Side-chain swaps in a minibinder against a SAV-6107-like HEPN domain protein

The target was a SAV-6107-like HEPN domain-containing protein from Pseudomonadota, possibly just one domain of it.

Target sequence: MQSPRESLLNLQKIGKLKAEPPDKGEFDGLVRSAKRKLPDAENTTLSPDSRFVLAYDAAHSLALAALRWHGFRSENRYIVFQVLAHTLSLPTAKWRFLDNCHQKRNVALYDGDYSEDEQLIEALIAAAKELQAAVEALGPIAP

Starting 65-residue minibinder: MLSPEEEFVDFFTDTAKREAIEENGTDSPEAVREIIEKYADVYIEVFDPDRELARKYIREYLAEQ

Predicted structure:
């Protein structure tokens, strides 16, 4: 079993991540973006499609903030959720759910429709809130 | 209900399809196989499934394509 940082370094070695020092302004911006989007995603007067996109974007921004906090940048949008196992120590079931939401969003880009699954939207909002709490618990950006 | 190794292979093969499309514009069986062979050992190490079971399930997946 490798440490979380060793796992991130192994992904960097194969080109899935790039090392880049944390940037406070960028990190704060990602957190702020999610903080604005989550209340909007909870607004049930908005269309389900809008709520899904807002919740998804908030979760993605928070996952990216966690990666940036650790000093890595993602070249691929999809890996950001998978590495939550190491950036925030998320259990498999939780990061796998987010990874599946990313896949569903990409399929919906062409012909899918998430507006019919209110249970999915509510679960995604809850997951984004968990990410928000976990990111806020990381503390100040380390060296 | 998937076991941890079945869950790993499910997400890893989905990832390989996404990567094949991004790199080669197709998720043909040949393109997906190349990605799986390139990254399987690192993903197994990073996500820590049982190695023998994960490799067995990967072989089963590839044989069905």
């Amino acid at each position: 079993m490798q440490s979380p940082r060793e796992s991130l370094l192994n992904l960097q070695k194969i080109g899935k991540l790039k090392a880049e020092p944390p940037d406070k302004g960028e990190f704060d911006g990602l957190v702020r973006s999610a903080k604005r989007k989550l209340p909007d995603a909870e607004n049930t007067t908005l269309s389900p499609d809008s709520r899904f996109v807002l919740a998804y974007d908030a979760a993605h921004s928070l996952a990216l903030a966690a990666l940036r906090w650790h000093g890595f940048r993602s070249e691929n949008r999809y890996i950001v959720f998978q590495v939550l196992a190491h950036t925030l120590s998320l259990p498999t079931a939780k990061w796998r759910f987010l990874d599946n939401c990313h896949q569903k969003r990409n399929v919906a880009l062409y012909d899918g429709d998430y507006s019919e699954d209110e249970q999915l939207i509510e679960a995604l909002i809850a997951a984004a809130k968990e990410l928000q709490a976990a990111v806020e618990a990381l503390g100040p950006i380390a060296p | 209900m998937l076991s941890p190794e079945e869950e790993f292979v499910d997400f890893f093969t989905d990832t390989a399809k996404r990567e094949a499309i991004e790199e080669n514009g197709t998720d043909s069986p040949e393109a997906v196989r190349e990605i799986i062979e390139k990254y399987a050992d690192v993903y197994i190490e990073v996500f820590d499934p049982d190695r023998e079971l994960a490799r067995k399930y990967i072989r089963e997946y590839l044989a069905e394509q």

The site was mostly helical, and two binder helices covered it. Helix 1 met a charged and aromatic stretch including target Y78, W95, R96 and D99, while helix 2 lay over target L11 and I14 and reached H86. Both touched target K16 and Q82. Nothing was tested at the bench, so every structure and every effect on binding here is a model's prediction. Each round applied swaps to the best design so far, called the parent.

Round 1. E7D and E22D were evaluated together, and this binder was predicted to bind more strongly than the parent. Both swaps shortened a helix 1 acid by one carbon. Binder D7 kept the salt bridge to target R96, while position 22 went from grazing target N76 and Y78 to grazing only Y78. These contacts did not explain the gain. Both swaps were carried forward.

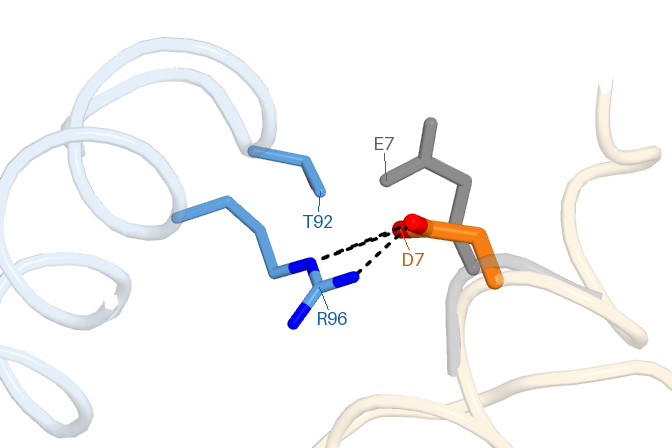
E7D beside target T92 and R96, with the old side chain gray, the new one orange and target residues blue. Here and below, any dashes link polar atoms that lie close in one sampled model; some don't hold up in repeat predictions, and the text doesn't count them.

Round 2. In the F11W, R18K and Y43L variant, predicted recognition of the target was far poorer. In the parent, binder F11 had rested on target Q82, W95 and R96, binder R18 had paired with target D99, and binder Y43 had made only light contacts. The variant had no reliable pose, so the damage could not be traced to one swap. The parent stayed.

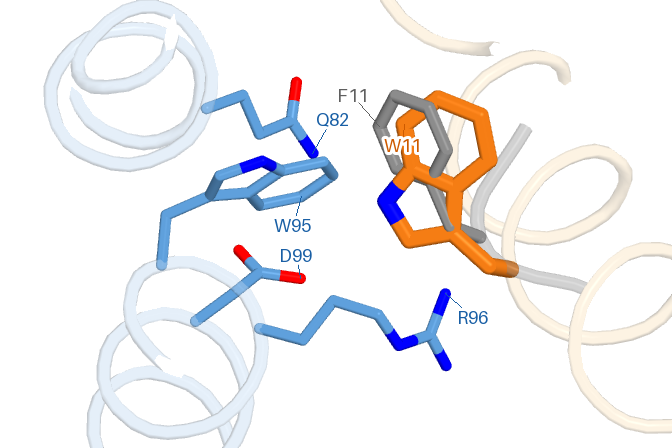
F11W with target Q82, W95, R96 and D99.

Round 3. The binder bearing F11W, R18K and I35K was expected to stick better than the parent. Binder W11 kept the packing on target Q82, W95 and R96 and added a hydrogen bond to D99; tryptophan has a ring NH that phenylalanine lacks. Binder K18 gave up arginine's salt bridge to that aspartate and lay against target Y78 and Q103. Position 35 made no steady contact before or after. Elsewhere, binder Y43 gained a hydrogen bond to target K16 and binder D22 a salt bridge to target R77. Binder D10 and T15 lost bonds to target R96 and Q82, and binder D14 no longer sat near the like-charged target D99. All three swaps were kept. Since round 2 shared two of them, Y43L looked the likely problem there, although a benefit from I35K could not be excluded.

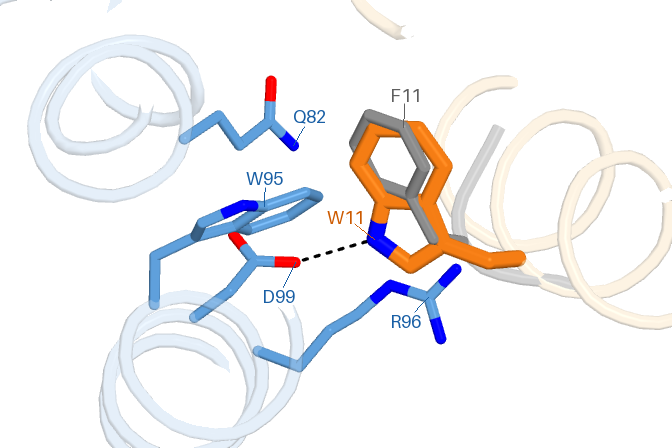
F11W among target Q82, W95, R96 and D99.

Round 4. D7E, W11F and K18Y were evaluated next, and modelled binding was far weaker than the parent's. Phenylalanine removed the ring NH available to target D99, tyrosine put a bulky ring where lysine had met target Y78 and Q103, and glutamate lengthened the partner of target R96. No dependable pose emerged to separate these effects, and none of the swaps was kept.

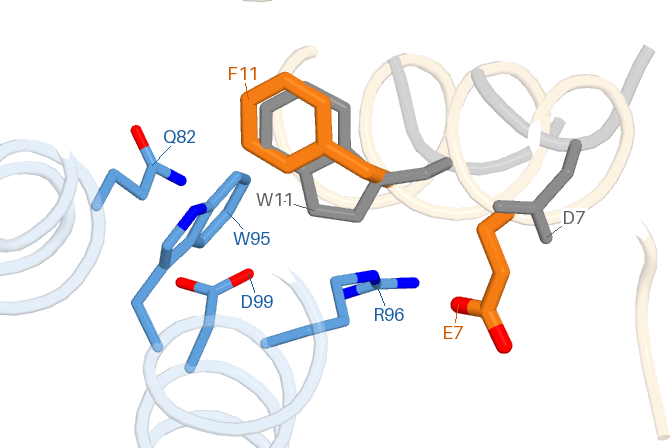
W11F and D7E with target Q82, W95, R96 and D99.

Round 5. In the W11E, E19V and V46L variant, computed recognition was much poorer, and the parent stayed. The binder could not be placed with confidence. W11E plausibly cost aromatic packing while bringing an acid near target D99. Valine could not replace binder E19's bonds to target K16 and N76, and leucine may have crowded the spot binder V46 had filled against target S7 and L11.

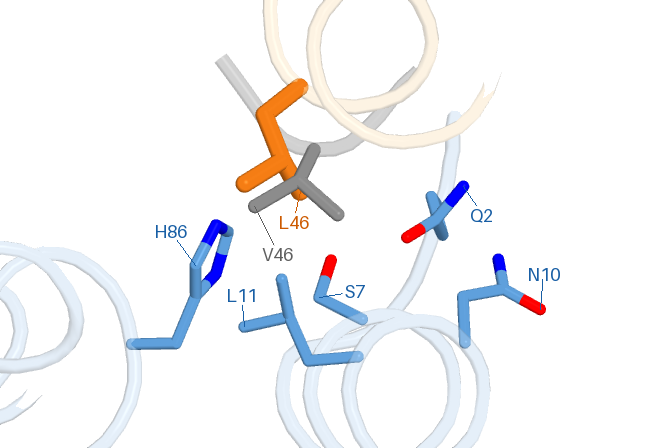
V46L laid onto the parent's pose, near target S7, L11 and H86.

Round 6. The binder bearing T13A and Y43L was predicted to stick far worse than the parent and was dropped. Position 13 had no steady target contact in either form. Binder Y43 had packed against target K16 and hydrogen-bonded to both K16 and Q82, whereas leucine only brushed target L11. Taken with round 2, this suggested that tyrosine's reach and hydroxyl mattered, though Y43L was not tested alone.

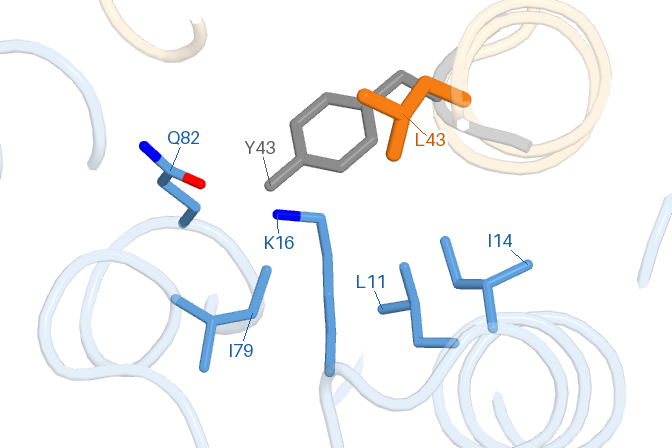
Y43L with target L11, I14, K16, I79 and Q82.

Round 7. F8L, E19N and V46L were evaluated, and this binder was expected to bind far more weakly. Binder F8 had only skimmed target R96. Asparagine, shorter and neutral, could not preserve binder E19's salt bridge to target K16, and leucine again added bulk at position 46. With no trustworthy pose, the cause remained open. The parent was retained.

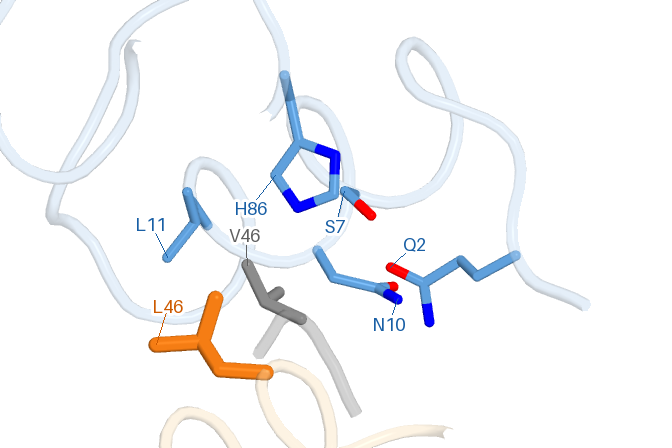
V46L overlaid on the parent's pose, beside target S7, N10, L11 and H86.

Round 8. In the F8Q and E19W variant, predicted recognition fell sharply, and both swaps were discarded. Binder E19 had tied together target K16, N76 and Y78, a largely polar spot that probably suited an acid better than a large neutral ring. Binder F8 might also have supported the fold. The model gave no firm pose to check either idea.

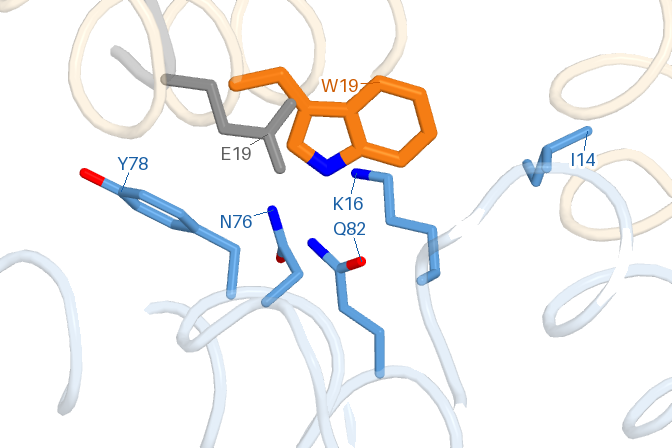
E19W laid onto the parent's pose, near target K16, N76 and Y78.

Round 9. The binder bearing D41E and P49I was modelled as sticking better than the parent. Neither position 41 in helix 2 nor position 49 in a loop held a steady target contact, before or after. Elsewhere, binder Y43 and E45 gained packing on target L11 and Q2 respectively, while binder D22 lost its salt bridge to target R77. The benefit may have been indirect, perhaps through how helix 2 sat. This became the parent.

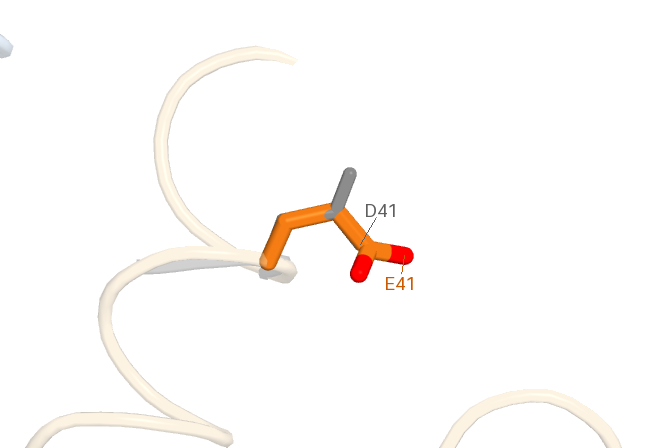
D41E, with no target residue close enough to draw.

Round 10. K18R and Y39H were evaluated, and predicted binding was far weaker, so neither was kept. Binder R18 retained the packing on target Y78 and Q103 and added a salt bridge to D99. Binder H39 still met target I14 and K16. However, binder E19 and E23 lost hydrogen bonds to target N76, and binder D22 lost one to target Y78. Those losses may have outweighed the new charge pair.

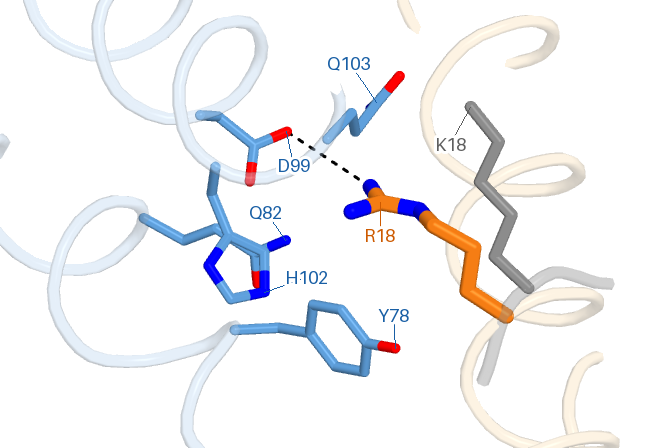
K18R with target Y78, Q82, D99, H102 and Q103.

Round 11. In the K18L and K38L variant, modelled recognition was much poorer, with no settled pose. Binder K18 had lain along target Y78 and Q103, while binder K38 had hardly reached target I14. A branched leucine may have been a poor substitute for the long, flexible lysine at 18, but two positive charges also vanished at once. The parent stayed.

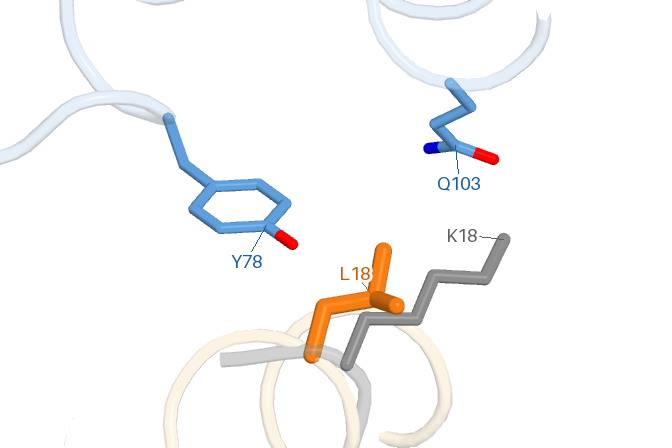
K18L placed on the parent's pose, beside target Y78 and Q103.

Round 12. The binder bearing K18R and V42A was expected to stick far worse and was set aside. Binder V42 had nestled against target N10, L11 and I14, and alanine would cover less of that mostly hydrophobic patch. The variant's placement was uncertain, and arginine may have contributed too.

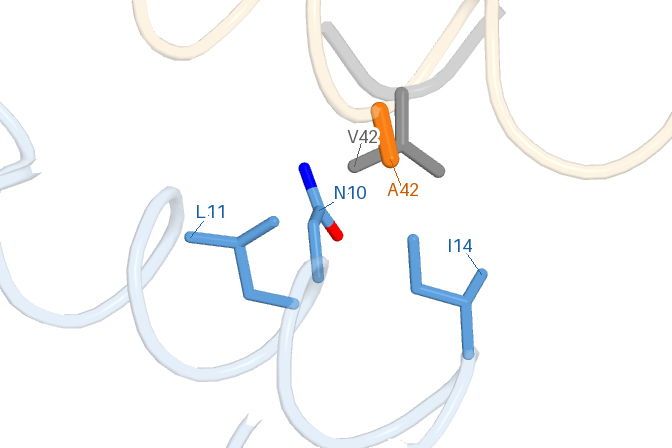
V42A with target N10, L11 and I14.

Round 13. W11F, K18R and E41D, all returns to starting residues, were evaluated, and computed binding was far weaker than the parent's. Binder F11 kept target W95 and R96 but lost Q82 and the hydrogen bond to D99, which paired with binder R18 instead. Position 41 stayed off the target. Binder D10 and T15 regained their old bonds, while binder D22 and E23 lost theirs to target Y78 and N76. Helix 1 seemed to have reverted toward a less favorable arrangement. Nothing was carried forward.

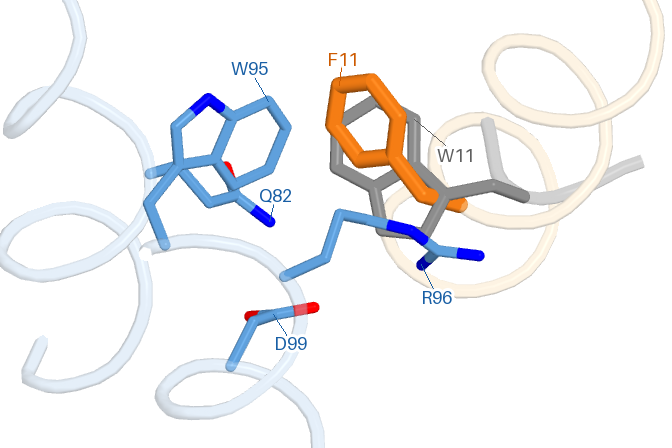
W11F beside target Q82, W95, R96 and D99.

Round 14. In the K18S and Y43H variant, recognition was predicted to be far poorer, and the parent stayed. Binder Y43 had packed against target L11, I14 and K16 while hydrogen-bonding to K16 and Q82. Histidine was perhaps too short to do both jobs, and serine too small to span target Y78 and Q103, though no credible pose confirmed this.

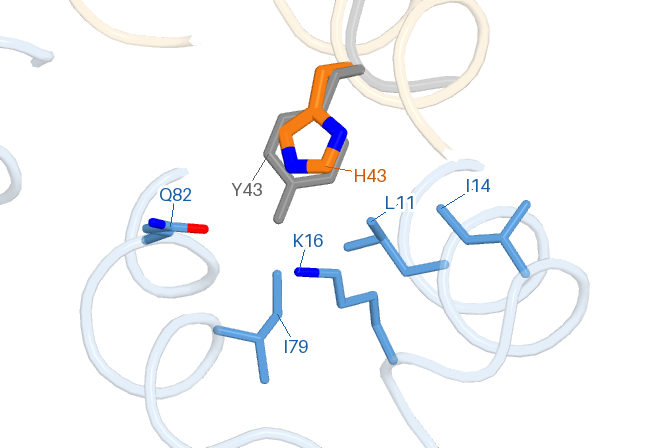
Y43H laid onto the parent's pose, among target L11, I14, K16 and Q82.

Round 15. The binder bearing Y39V and E45Q stuck far worse in the model and was rejected. Binder Y39 had covered target I14 and K16, a surface valine would probably struggle to span. Binder E45 had hydrogen-bonded to target Q2, which glutamine could in principle still do. That made Y39V the likelier cause, but no reliable pose was available.

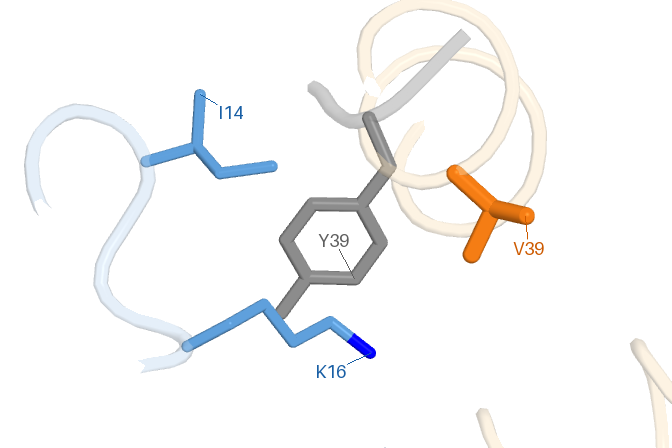
Y39V overlaid on the parent's pose, with target I14 and K16.

Round 16. T15Y, Y43N and F47V were evaluated, and this binder was predicted to bind much more weakly. Two aromatic rings were lost, binder Y43 and F47, the latter from against target Q82 and W95. Another was added where binder T15 had lightly touched target Y78 and Q82. Lost packing and crowding were both plausible, as the pose was unresolved. The parent was unchanged.

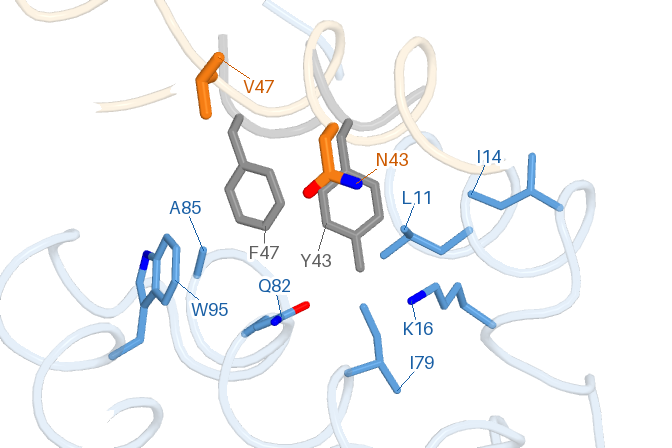
Y43N and F47V on the parent's pose, near target L11, K16, Q82 and W95.

Round 17. In the W11L, K18N and Y43G variant, computed recognition was far poorer, and it was dropped. The swaps removed two rings that had each combined packing with hydrogen bonding, and shortened the side chain facing target Y78 and Q103. Glycine may also have loosened helix 2. No convincing pose remained.

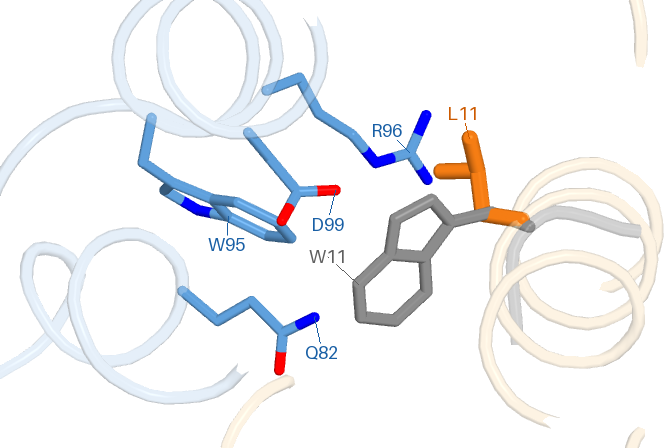
W11L laid onto the parent's pose, with target Q82, W95, R96 and D99.

Round 18. The binder bearing K18R and D48Q was expected to stick far worse than the parent and was not kept. Binder R18 paired with target D99 and still touched Q103 but left Y78. Binder Q48 grazed target M1 and Q2 from a loop position that had made no steady contact. Binder E19 and E23 lost their hydrogen bonds to target N76, and binder V42 lost its packing on target L11. The resemblance to rounds 10 and 13 suggested that arginine gained its salt bridge at the expense of bonds farther along helix 1.

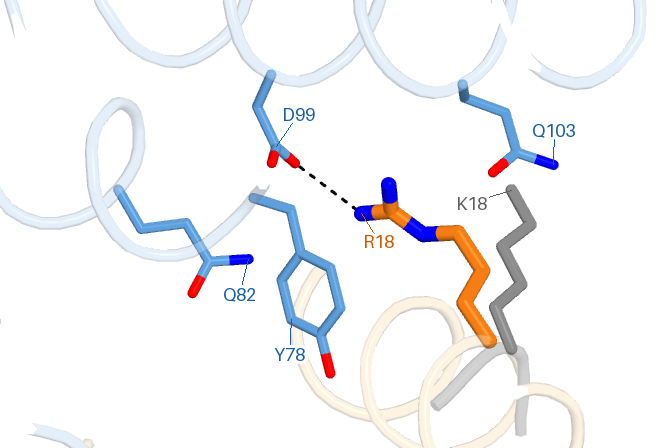
K18R with target Y78, Q82, D99 and Q103.

The best design overall came from round 9 and carried E7D, F11W, R18K, E22D, I35K, D41E and P49I. It was predicted to bind far better than the start, with a confidently modelled interface.

Final sequence: MLSPEEDFVDWFTDTAKKEAIDENGTDSPEAVREKIEKYAEVYIEVFDIDRELARKYIREYLAEQ

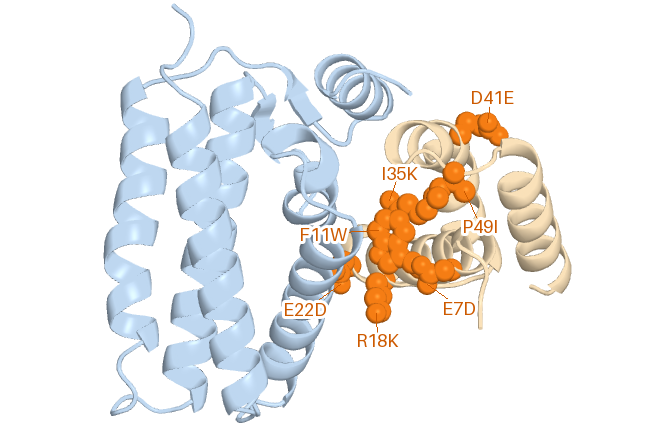
The final complex, with the target pale blue, the binder pale orange and side chains that differ from the start as orange spheres.

On binder helix 1, the predictions favored aspartate at 7 for target R96, tryptophan at 11 to pack against target W95 and bond to D99, and lysine at 18 along target Y78 and Q103. Acids at binder 19, 22 and 23 served target K16, N76 and Y78. On helix 2, they favored tyrosines at 39 and 43 over target I14 and K16, compact valines at 42 and 46 around target L11, glutamate at 45 for target Q2, and phenylalanine at 47 against target Q82 and W95.

The predictions went against designs that shrank those aromatics, resized those valines, removed the acid at 19 or replaced the lysine at 18, even with an arginine that added a salt bridge. Because every round combined swaps, these single-position preferences remained inferences.